Side-chain requirements of a minibinder against a bacterial 3-hydroxyacyl-ACP dehydratase

A methionine in one helix of the target, a bacterial 3-hydroxyacyl-ACP dehydratase, lies beneath a cluster of hydrophobic side chains from the starting minibinder, a protein of 64 residues. All structures here are predicted, and changes in binding are a computational model's assessment of those interfaces, not measurements.

Target sequence: MIRDEIEKTALADIDMSSPDTGSQKFCPAADFIGFNGHFPDYPILPAMLQVLFGVLVSEKILGKKLTLKKLDKAKFMVQIKPEETIAVTSKIIQTAPDKPGTGIKARVIITVAEKKAASMTLLLDPA

Starting binder: MSEEEEEILAYLFGVPTEKNPPPPPGVIEIDAPVDIDFDKAFELIDEHGKDGTWAEIFELLLNQ

The two are predicted to dock like this:
């Protein structure tokens, strides 16, 4: 449900710059469910959903479902408002060498109007 | 869940605390890995996201 709602906000398919790096643009409208009650008269995209955007883009790069185990090195710097175009970029930077597809690390950056709004490291496992 | 992890979870859900009063939330920096049950969090968001508030979902997660 929430994942499908996020995908409805996508402006285009993921753009792969390399086999381990991809970026996808989204534009959550004012009626996007993620703004409900967060906050009255001052809608901003919750940080938890920004994390989920990062997971979803990482899944698209790897072509598989992922489980988020830990959030690390996370910084949320700019509030994301309705109708703003965001670019969610993920780079897969580490895998377990003896078990490919396990112990995955992804570095995620979210930009709004060419400004870095969020950055995070996702510690992921295959689902 | 540690008190620090609970504070981080509250921030992620946009739930005010004494240290992060409402709104707008300030800049937060997480310097070490946070071991929150994200699978359960996303499951509760899926189950309650249309009809629940972020604070209600946060409280459900805390009462795990």
């Amino acid at each position: 449900m929430i994942r499908d709602e996020i995908e409805k906000t996508a402006l285009a398919d993921i753009d792969m710059s390399s086999p381990d790096t991809g970026s996808q643009k989204f534009c959550p409208a004012a009626d996007f469910i993620g703004f409900n009650g967060h906050f009255p008269d001052y809608p901003i995209l919750p940080a938890m959903l920004q994390v989920l955007f990062g997971v979803l883009v990482s899944e698209k790069i790897l072509g598989k479902k992922l489980t988020l185990k830990k959030l690390d090195k996370a910084k949320f710097m700019v509030q994301i408002k309705p109708e703003e175009t965001i670019a969610v970029t993920s780079k897969i930077i580490q895998t377990a060498p003896d078990k490919p597809g396990t112990g995955i690390k992804a570095r995620v950056i979210i930009t709004v109007a060419e400004k870095k709004a969020a950055s995070m490291t996702l510690l992921l496992d295959p689902a | 869940m540690s008190e620090e992890e609970e504070e981080i979870l509250a921030y992620l859900f946009g739930v005010p605390t004494e240290k992060n009063p409402p709104p707008p939330p300030g800049v937060i920096e997480i310097d070490a890995p946070v071991d929150i049950d994200f699978d359960k969090a996303f499951e509760l968001i899926d189950e309650h996201g249309k009809d629940g508030t972020w604070a209600e979902i946060f409280e459900l997660l805390l009462n795990q």

The methionine is the target's Met48, covered by binder residues Leu12 and Phe13 from helix 1 and Phe38 and Phe42 from helix 2. The binder's strand and following loop pair with the target backbone between Leu71 and Phe76, while Trp54 of binder helix 3 rests against the target's His38, Pro46 and Leu49. Every mutation is in the binder. Each variant is compared with the baseline, the best design so far, and its mutations are kept only if it scores above that design.

Glu29Met scores level with the baseline. Both side chains lie against the target's Lys75 from the binder's strand, suggesting that this contact needs no negative charge.

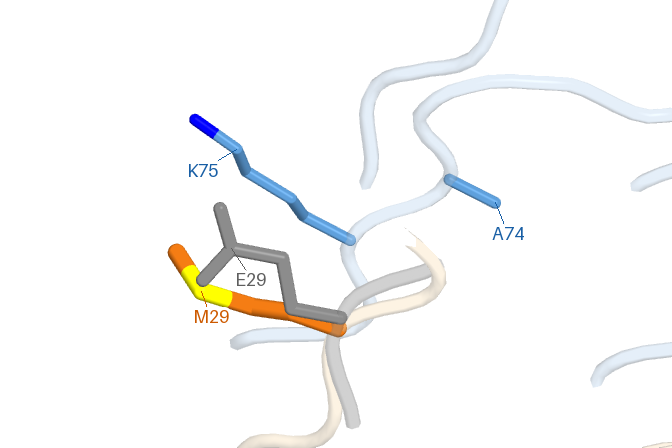
Glu29Met beside target Ala74 and Lys75, with the old side chain gray, the new one orange and target residues blue. The close-ups each come from a single predicted structure, whose polar contacts are dashed; the text counts only contacts that most of the models share.

Phe38Ile with Ile45Val scores below the baseline. The model cannot place this variant reliably. In binder helix 2, Phe38 had spanned the target's Met48, Leu68, Lys70 and Leu71, and Ile45 had met the target's Ile2. Smaller side chains probably leave these surfaces underfilled, though either mutation could be responsible.

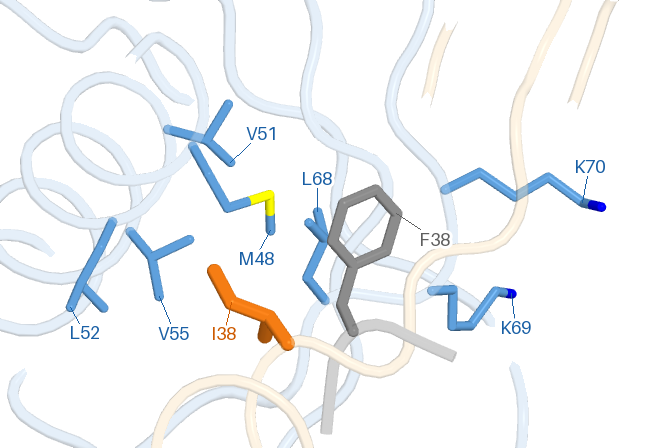
Phe38Ile among target residues including Met48, Leu68 and Lys70.

With Leu12Glu and Gly14Ser, the design scores far below the baseline. No dependable binding arrangement emerges. The binder's Leu12 had nestled among the target's Ala47, Met48, Leu71 and Phe76, whereas loop residue Gly14 only grazed the target's His38 and Phe39. Burying a carboxylate in a hydrophobic pocket is the likelier cause, although the serine is not tested alone.

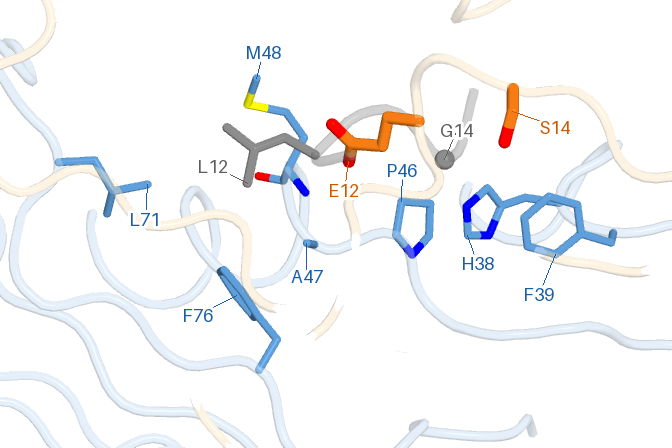
Leu12Glu and Gly14Ser laid onto the earlier design's pose, near target His38, Phe39, Ala47, Met48, Leu71 and Phe76.

Leu9Val with Lys50Pro leaves the score essentially unchanged. Valine in binder helix 1 gives up leucine's marginal contact with the target's Met48. In the loop after helix 2, proline keeps lysine's contact with the target's Ile33 but loses Met1. Neither lost contact appears essential.

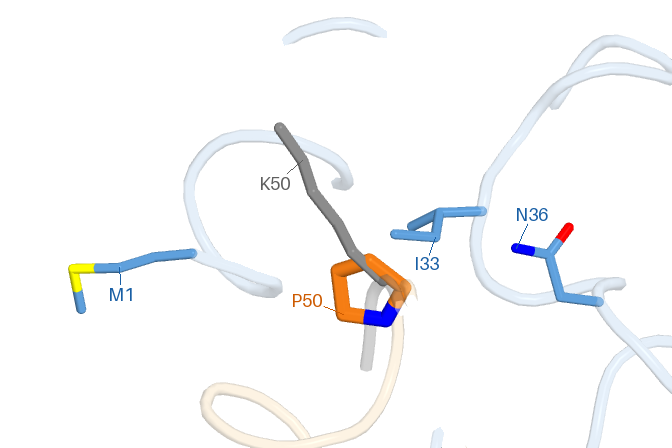
Lys50Pro near target Met1, Ile33 and Asn36.

Tyr11Trp scores about even with the baseline. Tyrosine in binder helix 1 lies on the target's Ala47 and Phe76, while tryptophan finds no consistent partner. This packing therefore seems dispensable, at least when the replacement is aromatic.

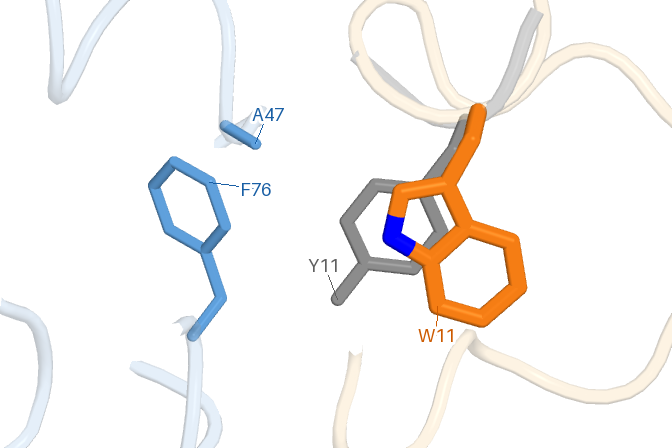
Tyr11Trp beside target Ala47 and Phe76.

The pair Pro24Ala and Ala32Ile makes no appreciable difference to the score. Shortening the binder's Pro24 removes its packing on the target's Tyr42 and leaves only a brush with Gln79. Isoleucine at binder position 32 skims the target's Leu71 and Asp72, just as alanine did. Both loop positions look peripheral.

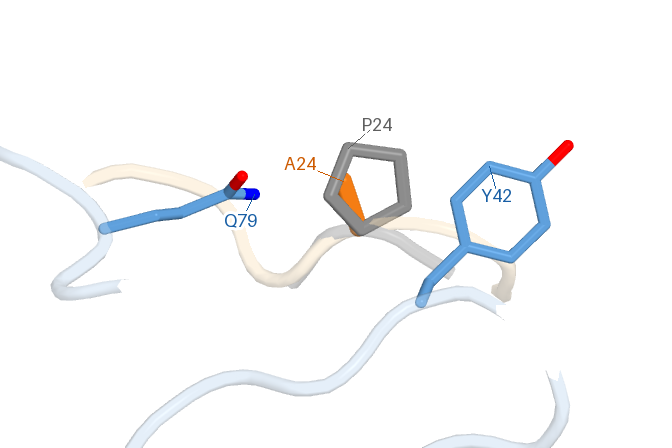
Pro24Ala near target Tyr42 and Gln79.

Ile30Leu together with Val34Asp scores on a par with the baseline. Leucine preserves the binder strand's packing and backbone hydrogen bond with the target's Ala74, but loses the bond to Lys73. Aspartate trades valine's backbone pairing with the target's Leu71 for a salt bridge to Lys70. The gains and losses may offset one another.

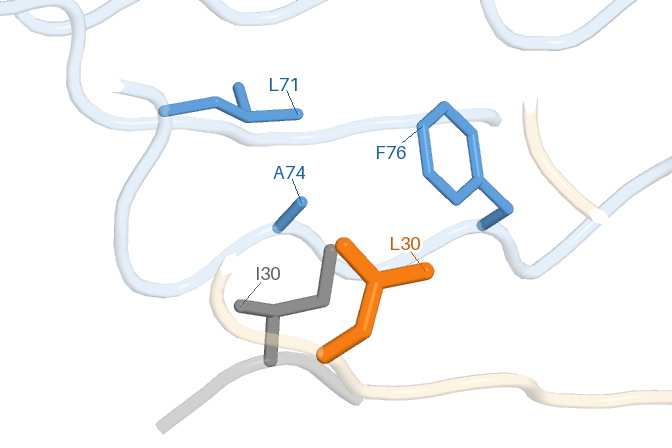
Ile30Leu beside target Leu71, Ala74 and Phe76.

Combining Tyr11Arg and Phe13Gln gives a variant that scores far below the baseline. Its position on the target is too uncertain to assign contacts. Binder helix 1 loses the rings that covered the target's Ala47, Phe76 and Met48. Polar replacements plausibly suit this greasy surface poorly and may also unsettle the binder's fold, but their separate effects are unknown.

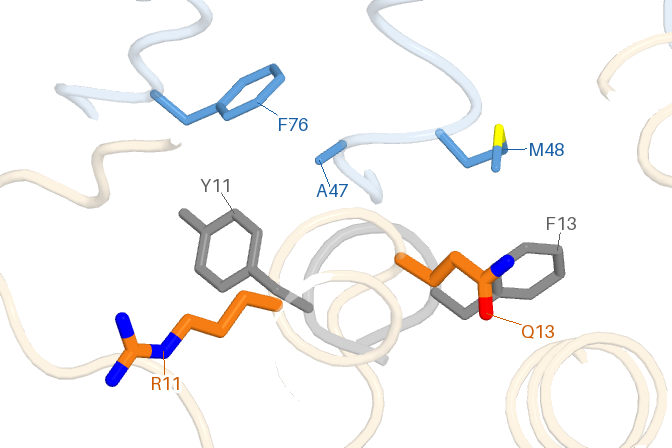
Tyr11Arg and Phe13Gln near target Ala47, Met48 and Phe76.

Ile28Phe scores above the baseline and is carried forward. This strand residue keeps its backbone hydrogen bond with the target's Phe76, yet loses isoleucine's packing against it. Nearby, the binder's Ile30 gains contact with the target's Leu71, and binder Pro23 replaces Pro24 against the target's Tyr42. The ring may reseat the strand and loop, but its own contacts do not explain the improvement.

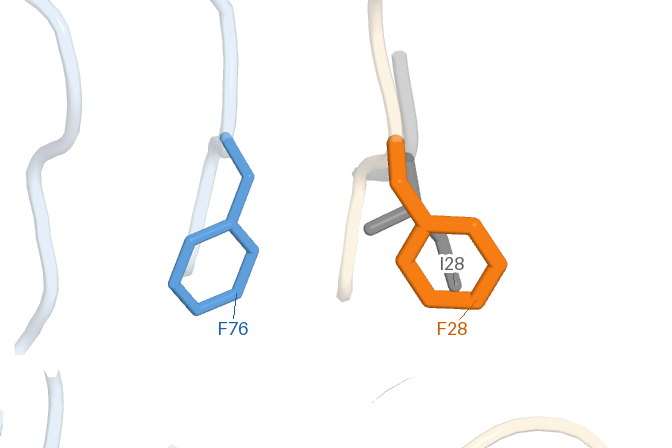
Ile28Phe beside target Phe76.

Gly49Leu with Lys50Arg scores above the baseline, which now takes on both mutations. Where glycine in this binder loop made only glancing contacts, leucine packs against the target's Ile33, and its backbone hydrogen-bonds to the target's Asn36. Arginine retains lysine's contact with Ile33, reaches the target's Met1 and forms a salt bridge with its Glu5. Hydrophobic cover and charge pairing could each contribute.

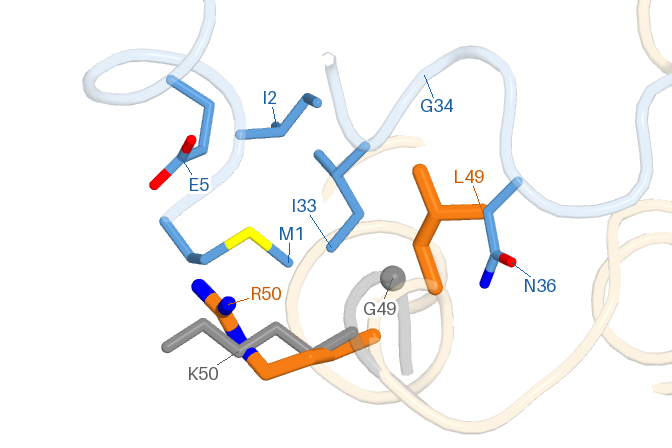
Gly49Leu and Lys50Arg near target Met1, Glu5, Ile33 and Asn36.

Pro33His scores below the baseline. Histidine keeps proline's contact with the target's Asp72 and adds a hydrogen bond to it. However, the binder's Ile30 loses its packing on the target's Leu71, and binder Asp31 loses its bond to the target's Lys73. Proline's rigidity may hold this loop in a shape worth more than the added polar contact.

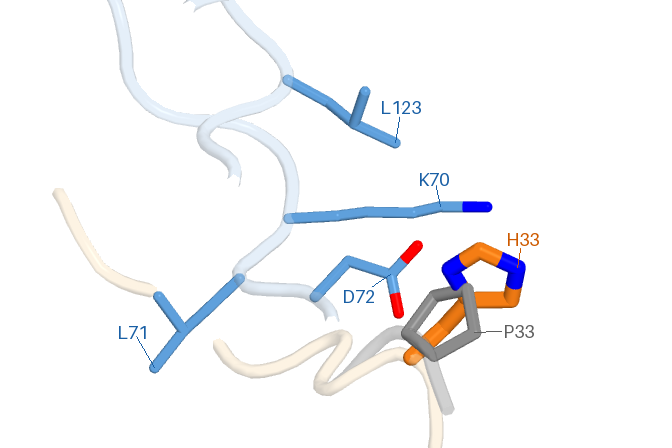
Pro33His beside target Lys70, Leu71 and Asp72.

For Leu12Met with Phe42Tyr, the score stays close to the baseline. Methionine occupies leucine's pocket, touching the target's Ala47, Met48 and Leu71 but no longer Phe76. Tyrosine in binder helix 2 preserves the packing on the target's Met48 and Leu52 and adds a hydrogen bond to the Met48 backbone. Similar size and largely nonpolar character probably explain the tolerance.

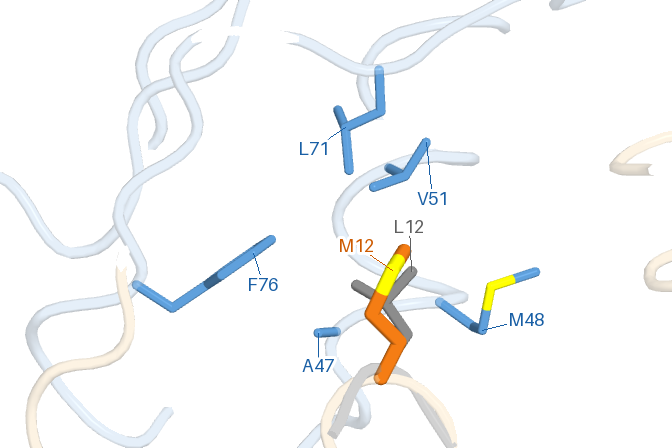
Leu12Met among target Ala47, Met48, Val51, Leu71 and Phe76.

Ala32Gly scores much the same as the baseline. Glycine, like alanine and the earlier isoleucine, makes only slight contact with the target's Leu71 and Asp72, so side-chain size seems unimportant at this point in the binder's loop.

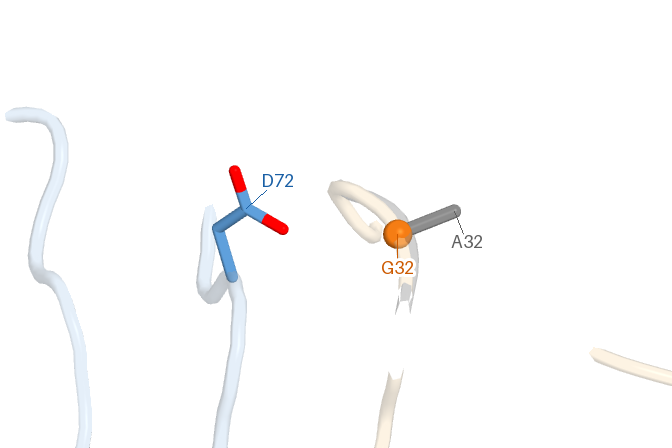
Ala32Gly near target Asp72.

The variant carrying Asp39Glu and Gly52Lys scores above the baseline and replaces it. Aspartate in binder helix 2 scarcely reached the target's Thr67, whereas the longer glutamate packs against it and hydrogen-bonds to the target's Leu68 backbone. Lysine at loop position 52 loses glycine's backbone bond to the target's Asn36 and has no stable partner. Glutamate's reach is the more evident explanation, although neither mutation is isolated.

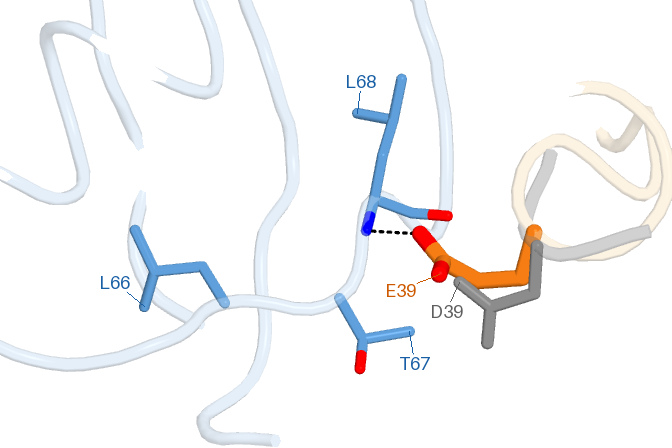
Asp39Glu beside target Leu66, Thr67 and Leu68.

Asp35Val with Phe42Trp scores below the baseline. Valine in the binder's loop still touches the target's Lys70 but no longer offers it an opposite charge. Tryptophan keeps the target's Met48 and Leu52 while exchanging Leu68 for Val51, and the binder's Asp46 loses its packing on the target's Ile2. Since tyrosine was tolerated, the bulkier indole may shift helix 2, though the lost charge could also account for the drop.

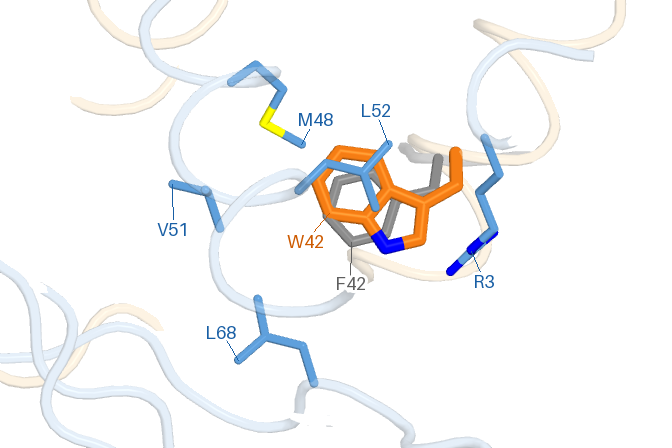
Phe42Trp among target Arg3, Met48, Val51, Leu52 and Leu68.

Arg50Pro scores neither clearly above nor below the baseline. Proline gives up the target's Met1 and the salt bridge to Glu5, keeps Ile33, and gains packing and a backbone hydrogen bond with Asn36. The salt bridge thus appears replaceable. Lysine, arginine and proline at this binder position all share the contact with Ile33.

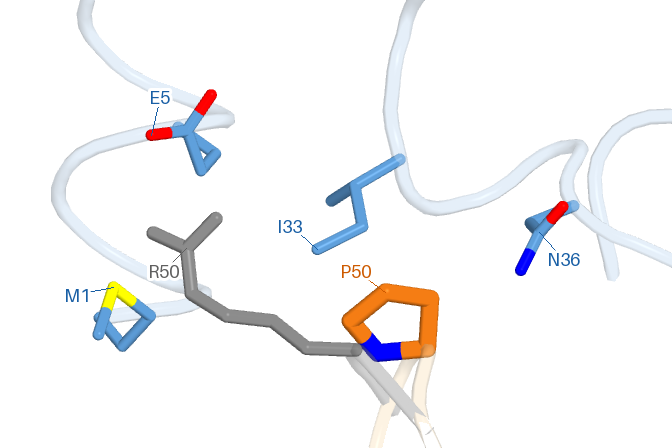
Arg50Pro near target Met1, Glu5, Ile33 and Asn36.

Leu9Phe paired with Gly26Pro scores far below the baseline. Phenylalanine turns a marginal contact with the target's Met48 into definite packing, and proline, like glycine, only skirts the target's Phe76, Met77 and Val78. These contacts do not account for the fall. Proline may strain the loop entering the binder's strand, or the new ring may crowd its core.

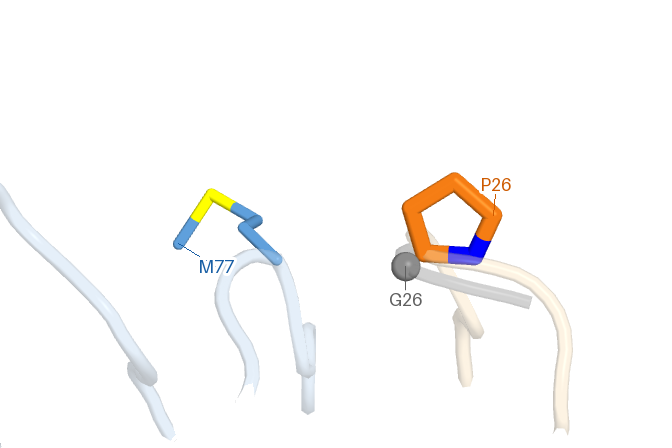
Gly26Pro near target Met77.

Phe13Thr scores below the baseline. The ring in binder helix 1 had rested on the target's Met48, while the short, polar threonine only grazes Met48 and His38. The binder's Ala41 gains contact with Met48, apparently without compensating. This single mutation supports the inference that position 13 needs a sizeable hydrophobic side chain.

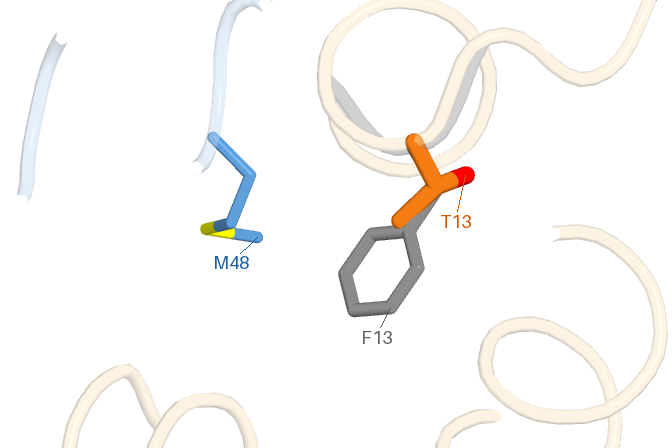
Phe13Thr beside target Met48.

The best design carries Ile28Phe, Asp39Glu, Gly49Leu, Lys50Arg and Gly52Lys. It scores far above the starting binder, and its interface is predicted with confidence.

Final binder: MSEEEEEILAYLFGVPTEKNPPPPPGVFEIDAPVDIDFEKAFELIDEHLRDKTWAEIFELLLNQ

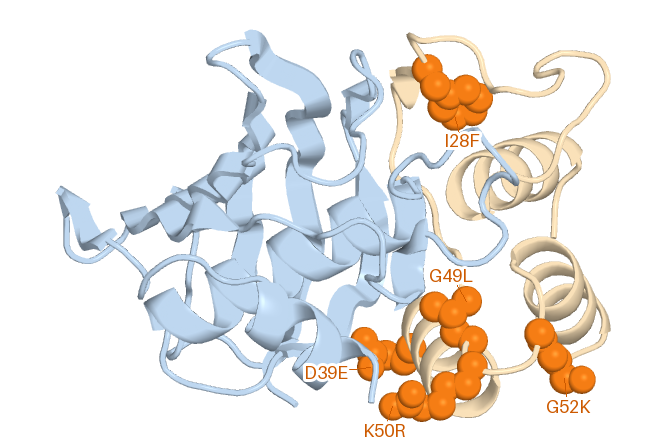
The final complex, with the target pale blue, the binder pale orange and side chains that differ from the start as orange spheres.

For this target, the predictions favor hydrophobic cover around Met48, with leucine or methionine at binder position 12, phenylalanine at 13 and 38, and phenylalanine or tyrosine at 42. Along the target's strand edge, they favor backbone pairing supported by the binder's Phe28 and Pro33. The preferred design also sets binder Glu39 against the target's Leu68 backbone and binder Leu49 against the target's Ile33, although each arrived with a second mutation. The binder's Trp54 remains at the interface but is never varied, while positions 29, 32 and 50 accept quite different side chains.

The predictions weigh against polar replacements on the contact face of binder helix 1 and histidine at position 33. They also disfavor the combinations of smaller residues at 38 and 45, Val35 with Trp42, and Phe9 with Pro26. An added hydrogen bond or salt bridge does not by itself improve predicted binding, and seems most useful when the surrounding packing is preserved.